Side-chain replacements in a nanobody directed at an ABC transporter ATP-binding domain

The target was the ATP-binding domain of an ABC transporter from Actinomycetes. The site comprised neighboring helices and loops, where leucines and alanines lay among charged residues.

Target sequence: MAALEIRDLHKHYDDFHALDGANLTVPDGSLYGLLGPNGAGKTTLMKAVTGLRHPTSGHISLFGRPYERRLLTQVGALLESPGLWTQLDAVSHLRIHARLRGVPETRIGEVLSLMNLTEVSTRKVAKYSLGMRWRLGIAIALLGRPRLVVLDEPMNGLDPVGIRDMRATLRALTAAGTTVMVSSHQLAEIAHICDHVGVLVAGRTAYEGPLPGLAVDGDLEQGFFRLLEKAGSAVR

Starting nanobody (VHH) sequence: QVQLVESGGGLVQPGGRLRLSCAASGFIGLALAWQWYRQSPGTERELVAAIYILLDRLDYGDSVKGRFTISRDNAKTTVYLEMNSLKPEDTATYYCSAVYRLREYWGRGTQVTVSS

Co-folded model of the target and the binder:
């Protein structure tokens, strides 16, 4: 069972091919890593999945059904840094978003508890660490009880404690029944937490499968770099 | 200190029933998911049942649907697994787990043996 399937997905901006034949399958309940260098098309792919960009061609399926806008109520997304109003607290953010979505107030307490923000929920976001701001952004994304959560570079800019805490957050989301797709340009981030990985290079899927299958001679890093080299050679 | 303690395991004949309990201590707020897993020697740990509070969803392993029921008490500090129509293949160590404050907690397990 797959939460997300993408087949032969293309996206062009004028002469630039941001996606040039992307294929991936995100198993239901998995923590899926979308790995690739910056500029490989990760954000474009995530925007296509979340309805922020229309693909040029190809197919997306969500929850076993062909893509349609109403399925997006079951998708939570945090693409780029959280855009938070720093003079408000977490409760105010969540209340505003809950009202806009028609979500009961009782949901606010649930997402605060999951993201471990209850005890700081009335502190202004100006006082939050970057990691706390990411957790609030994720809490907002969780208001609609999404079956799939898509996070673009959620560890970028975090210190080592923040990275550890984000890894714990991602694992907790999947343990709480959510399918999670995260992007990263760093293999080490993916290798610590993900069950499956898709590797994008130059807008094209270079590998997809279980994380150990990426390895060359038992070395994940060597496997990743070989995929980067192949893509450079193929462009010649 | 968060701890999960399973109880209620034991020896039962085929067709019998048992009720497992998982008592949590040290929870100040909501546990956002509760699961029962089981494992026989030489096999992988298998999901039996789950309450996904965050998603407002229950889930059951295919082999136990219609026979097992997961539930929780009103105080939400104890989770139960009602096991009916037990079969020899249900013999395993049963583990409780919970998701609380971004961490997954596990009990030590309780043995269930179904044998004639």
């Amino acid at each position: 069972m797959a939460a997300l399937e993408i087949r032969d997905l293309h996206k062009h901006y004028d002469d630039f091919h941001a996606l040039d034949g992307a294929n991936l399958t995100v198993p239901d309940g998995s923590l899926y890593g979308l790995l690739g260098p910056n500029g490989a098309g990760k954000t474009t792919l995530m925007k296509a999945v979340t309805g922020l960009r229309h693909p040029t061609s190809g197919h997306i399926s969500l929850f076993g059904r062909p893509y349609e806008r109403r399925l997006l109520t079951q998708v939570g997304a945090l693409l780029e840094s959280p855009g938070l109003w720093t003079q408000l607290d977490a409760v105010s953010h969540l209340r505003i978003h809950a009202r806009l979505r028609g979500v009961p107030e009782t949901r606010i307490g649930e997402v605060l508890s999951l993201m471990n923000l209850t005890e700081v929920s009335t502190r202004k976001v100006a006082k939050y660490s970057l990691g706390m701001r990411w957790r609030l952004g994720i809490a907002i994304a969780l208001l609609g009880r999404p079956r799939l959560v898509v996070l673009d570079e959620p560890m970028n800019g975090l210190d080592p404690v923040g990275i550890r805490d984000m890894r714990a957050t991602l694992r907790a989301l999947t343990a709480a029944g959510t399918t999670v797709m995260v992007s990263s340009h760093q293999l080490a981030e993916i290798a610590h937490i993900c069950d499956h990985v898709g590797v994008l290079v130059a807008g094209r899927t270079a590998y997809e499968g279980p994380l150990p299958g990426l390895a060359v001679d038992g070395d994940l890093e060597q496997g990743f770099f070989r995929l980067l080299e192949k893509a450079g050679s193929a462009v010649r | 200190q968060v701890q999960l303690v399973e109880s209620g395991g034991g020896l039962v004949q085929p067709g019998g029933r048992l009720r497992l309990s998982c008592a949590a201590s040290g929870f100040i707020g909501l546990a956002l998911a509760w699961q029962w897993y089981r494992q026989s020697p030489g096999t992988e740990r298998e999901l039996v049942a789950a309450i996904y509070i965050l998603l407002d969803r229950l889930d059951y392993g295919d082999s136990v649907k219609g026979r097992f029921t997961i539930s929780r008490d009103n105080a939400k500090t104890t989770v139960y697994l009602e096991m009916n129509s037990l079969k020899p293949e249900d013999t395993a160590t049963y583990y409780c787990s919970a998701v609380y404050r971004l961490r997954e907690y596990w009990g030590r397990g309780t043995q269930v043996t179904v044998s004639s």

All structures and binding outcomes described here came from computation, not experiment. Residues are numbered sequentially along each chain, without an antibody scheme. Each design was made from, and compared with, the best nanobody so far, called the parent.

Replacing leucine 54 with glutamate and leucine 55 with aspartate, both in CDR2, was computed to be strongly unfavorable. In the parent, Leu54 lay against target Leu114 and made backbone hydrogen bonds to target Arg107 and Arg145, while binder Leu55 covered target Gly177. The variant could not be placed reliably. Despite the nearby arginines, two carboxylates were probably poor substitutes for nonpolar packing.

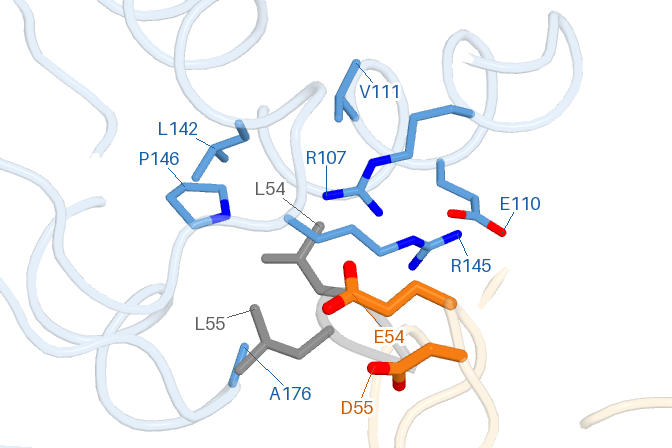
Leucine 54 to glutamate and leucine 55 to aspartate are overlaid on the parent's pose near target Arg107, Leu142 and Arg145, with old side chains gray, new ones orange and target residues blue. The close-ups each come from a single predicted structure, whose polar contacts are dashed; some don't hold up in repeat predictions, and the text doesn't count them.

Tyrosine 52 to isoleucine, in CDR2, was also computed to be strongly unfavorable. The ring had rested on target Ala176 and Gly177, and no dependable binding mode emerged without it. A shorter, branched side chain may have been unable to reach that helix end.

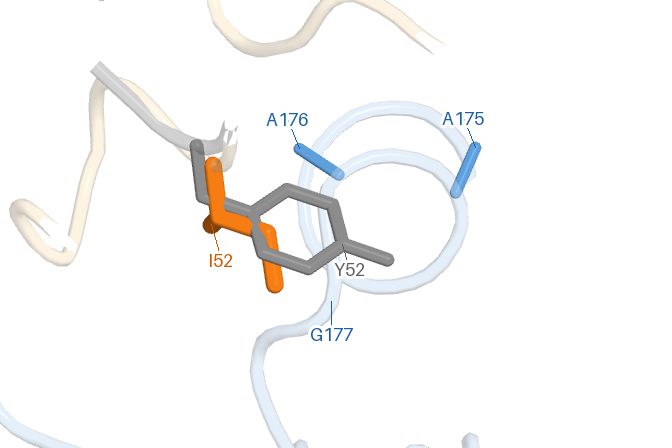
Tyrosine 52 to isoleucine is shown with target Ala175, Ala176 and Gly177.

For leucine 54 to phenylalanine, the computed effect was unfavorable. The backbone hydrogen bonds and the contact with target Leu114 survived, and the ring added packing against target Arg107 and Leu142. These extra contacts did not explain the decline, although the ring may have fitted less comfortably than leucine.

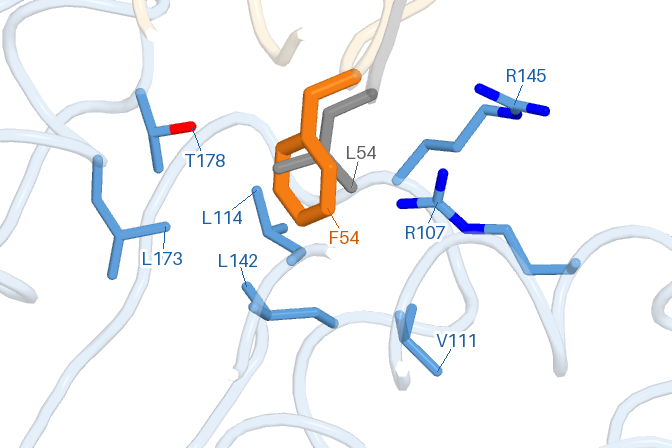
Leucine 54 to phenylalanine appears among target Arg107, Leu114, Leu142 and Arg145.

In CDR3, arginine 101 to phenylalanine was computed to be highly unfavorable. The arginine had formed a salt bridge with target Glu119, which an uncharged ring cannot do, and the variant's placement became uncertain. This suggested a preference for a polar side chain here.

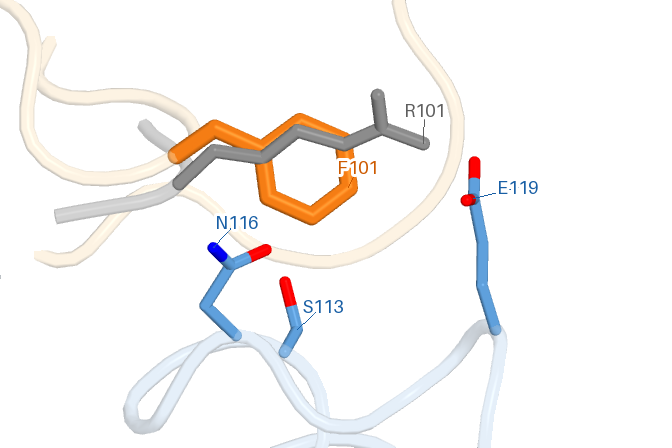
Arginine 101 to phenylalanine is drawn beside target Ser113, Asn116 and Glu119.

Leucine 32 to phenylalanine in CDR1, with leucine 102 to tyrosine in CDR3, was computed to be unfavorable. Binder Phe32 kept the contact with target Leu114 and also reached Ala172, Leu173 and Ala176. Binder Tyr102 hydrogen-bonded to the backbone of target Met115 and gained Ala168, but gave up the leucine's packing on target Leu114, Met115 and Asn116. That loss may have outweighed the gains, though neither replacement was tested alone.

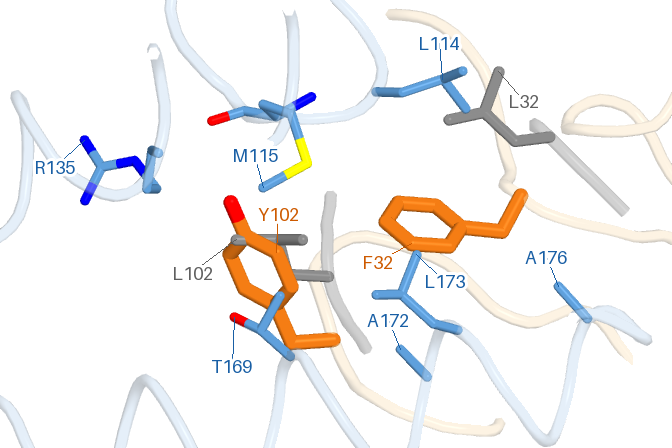
Leucine 32 to phenylalanine and leucine 102 to tyrosine are shown with target Leu114, Met115, Ala172 and Leu173.

Tyrosine 52 to arginine was computed to be favorable, and this design became the parent. Arginine preserved the packing on target Ala176 and Gly177 and added a hydrogen bond to the backbone of target Ala175, while binder Gln35 lost its own bond to that backbone. Binder Leu30 also gained contact with target Leu114. Carbonyls at the end of a helix often lack partners, which plausibly suited a long hydrogen-bond donor.

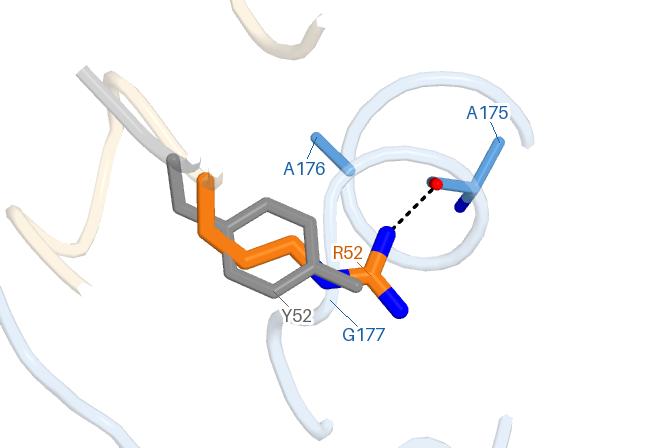
Tyrosine 52 to arginine is seen next to target Ala175, Ala176 and Gly177.

Changing leucine 30 to serine in CDR1 gave an unfavorable computed result. The leucine had packed against target Glu110 and Leu114 and bonded through its backbone to target Ser113. Serine held no lasting contact, and binder Leu54 lost touch with target Leu142. The larger side chain had apparently helped hold the backbone in place.

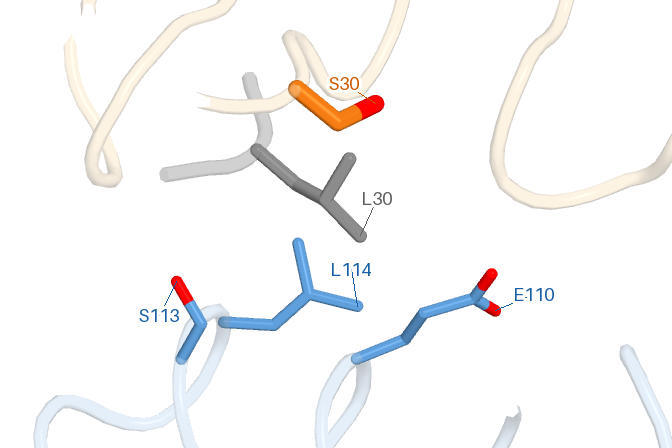
Leucine 30 to serine is shown with target Glu110, Ser113 and Leu114.

Together, aspartate 56 to arginine in CDR2 and arginine 101 to histidine were computed to be unfavorable. Binder residue 56 still touched target Arg145 but now brought a like charge close to it. Binder His101 lay against target Asn116, as the arginine did in this parent, and binder Leu30 lost contact with target Leu114. Repulsion was a plausible cause, but it could not be separated from the histidine's effect.

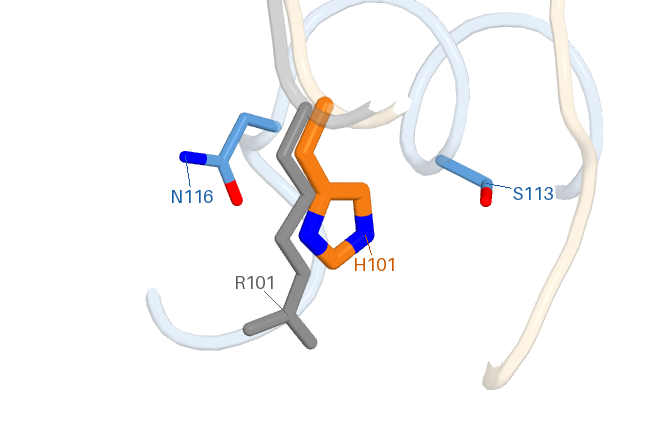
Arginine 101 to histidine appears beside target Ser113 and Asn116.

The pairing of leucine 32 to valine with arginine 52 to lysine was computed to be strongly unfavorable. In the parent, Leu32 touched target Leu114 and Ala176, and binder Arg52 bonded to the backbone of target Ala175. The variant yielded no trustworthy complex. Both replacements preserved chemical class but shortened the side chain, so lost reach at either position may have mattered.

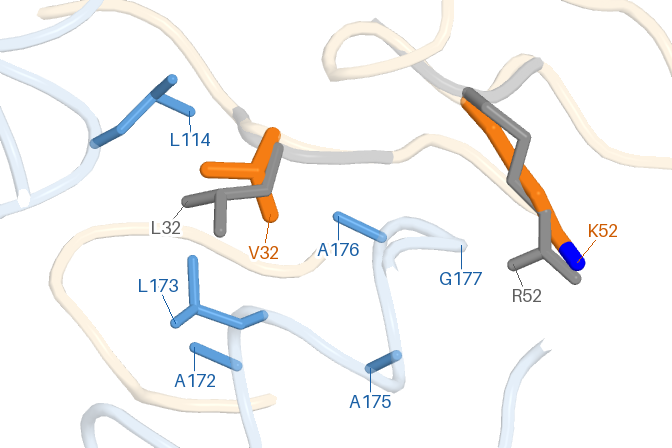
Leucine 32 to valine and arginine 52 to lysine are drawn with target Leu114, Ala175, Ala176 and Gly177.

Leucine 55 to isoleucine, combined with leucine 102 to valine, was computed to be unfavorable. Binder Ile55 stayed on target Gly177, whereas binder Val102 touched only target Ala168 in place of Met115, Thr169 and Ala172. The larger contact change pointed to the shorter valine, without isolating it as the cause.

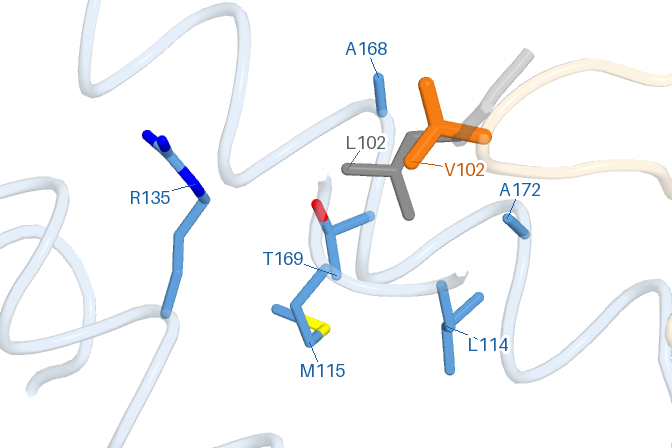
Leucine 102 to valine is shown among target Met115, Ala168, Thr169 and Ala172.

Glycine 29 to glutamine, in CDR1, had an unfavorable computed effect. Glycine had only grazed target Ser113, and glutamine found no stable partner. Elsewhere, binder Leu30 lost its hydrogen bond to target Ser113, and binder Leu54 and Leu102 parted from target Leu142 and Met115, respectively. Glycine may have allowed a loop shape that seated the wider interface.

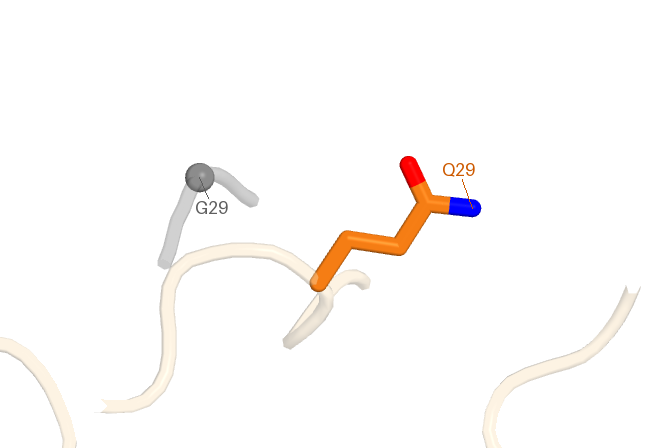
Glycine 29 to glutamine is shown with the parent overlaid on the new pose and no target residue near enough to draw.

Leucine 30 to serine, with the reversion of arginine 52 to tyrosine, was computed to be highly unfavorable. The pair removed the side chains that packed on target Glu110 and Leu114 and bonded to target Ala175, and no reliable pose remained. Serine and tyrosine had each been the poorer option in single comparisons, so their costs probably accumulated.

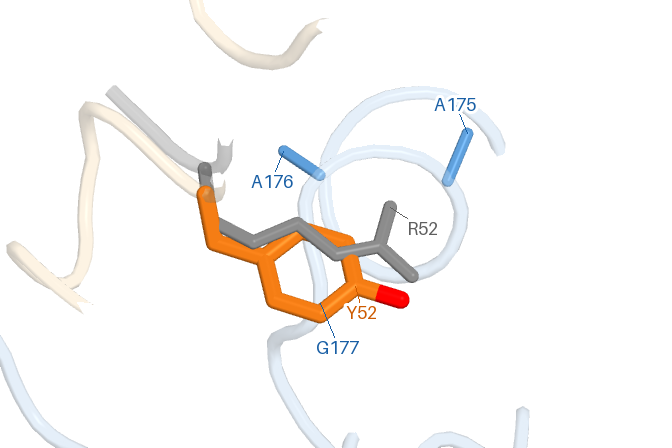
Arginine 52 to tyrosine appears with target Ala175, Ala176 and Gly177.

A design carrying leucine 30 to histidine and, in CDR3, glutamate 104 to aspartate was computed to be strongly unfavorable. Binder His30 retained contact with target Glu110 and the backbone bond to Ser113, but no longer met target Leu114. The shorter binder Asp104 only brushed target Ala175, where glutamate had packed. Either loss of nonpolar contact could have contributed.

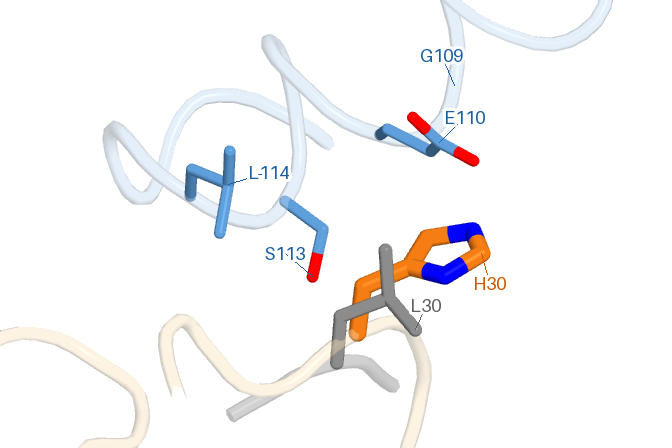
Leucine 30 to histidine is drawn near target Glu110, Ser113 and Leu114.

Isoleucine 28 to threonine and leucine 32 to methionine, both in CDR1, were computed to be strongly favorable and joined Arg52 in the new parent. Binder residue 28 had no persistent contact before or after. Binder Met32 kept target Leu114 and Ala176 and added Ala172 and Leu173, while binder Asp56 lost contact with target Arg145. Phenylalanine at position 32 had reached the same residues in an unfavorable design, so methionine's flexibility may have given a better fit. Both designs carried a second replacement, however, and an indirect benefit from threonine remained possible.

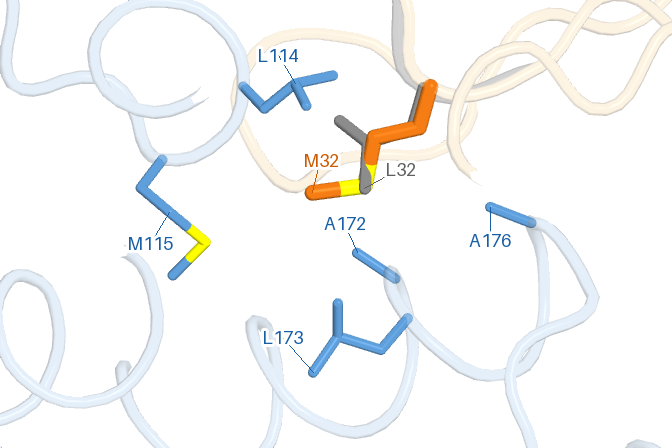
Leucine 32 to methionine is shown among target Leu114, Ala172, Leu173 and Ala176.

For leucine 30 to proline, the computed outcome was unfavorable. Proline touched target Ser113 but lost the hydrogen bond to it and the packing on target Glu110 and Leu114. Binder Met32, Arg101 and Leu102 also shed contacts. Like serine and histidine, proline failed to reach target Leu114, and its rigid ring may also have altered the loop.

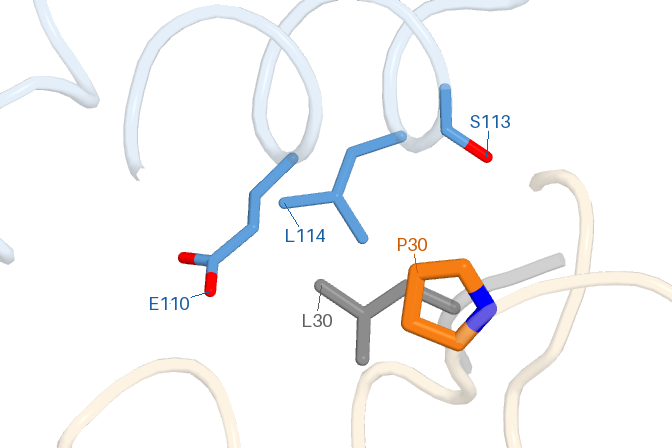
Leucine 30 to proline appears beside target Glu110, Ser113 and Leu114.

Alanine 33 to tryptophan, in CDR1, was computed to be strongly unfavorable. The alanine's methyl group had sat against target Ala176, and the variant could not be positioned with confidence. There was probably no room for an indole ring at so close an approach.

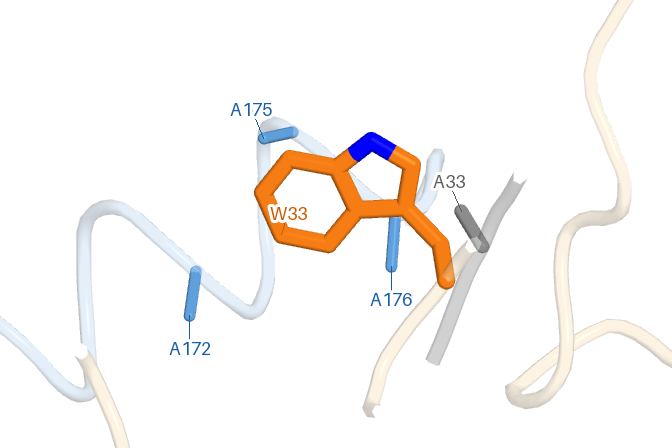
Alanine 33 to tryptophan is drawn with target Ala172, Ala175 and Ala176.

The best design overall combined isoleucine 28 to threonine, leucine 32 to methionine and tyrosine 52 to arginine. It was computed to be far more favorable than the starting nanobody, and its interface was predicted with confidence.

Final nanobody sequence: QVQLVESGGGLVQPGGRLRLSCAASGFTGLAMAWQWYRQSPGTERELVAAIRILLDRLDYGDSVKGRFTISRDNAKTTVYLEMNSLKPEDTATYYCSAVYRLREYWGRGTQVTVSS

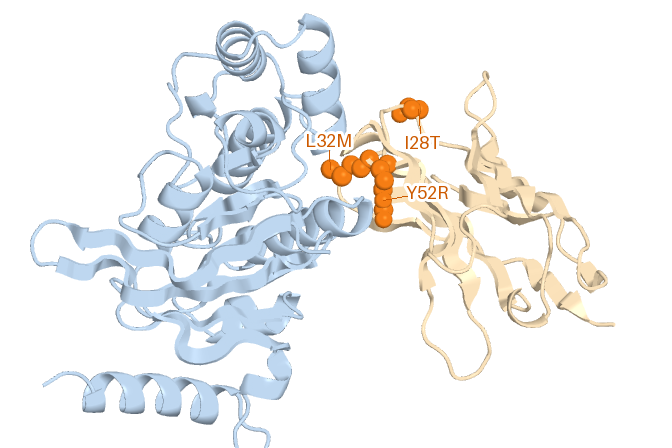
The final complex is shown with the target pale blue, the binder pale orange and the replaced side chains Thr28, Met32 and Arg52 as orange spheres.

Overall, the predictions favored a binder that covered the nonpolar surface around target Leu114, Ala172, Leu173 and Ala176 with flexible, nonaromatic side chains. On the binder, this meant leucine at positions 30 and 54 and, on the evidence of paired replacements, methionine at 32 (alongside Thr28) and leucine at 55 and 102. They also favored arginine at 52 to bond with the backbone of target Ala175, arginine at 101 near target Asn116 and Glu119, and the small residues glycine at 29 and alanine at 33. Designs were predicted to fare worse with aromatic rings at 33, 54 or 101, isoleucine at 52, or a residue at 30 that missed target Leu114. Less certainly, the predictions argued against acidic residues at 54 and 55, valine at 32 or 102, and a positive charge at 56 beside target Arg145.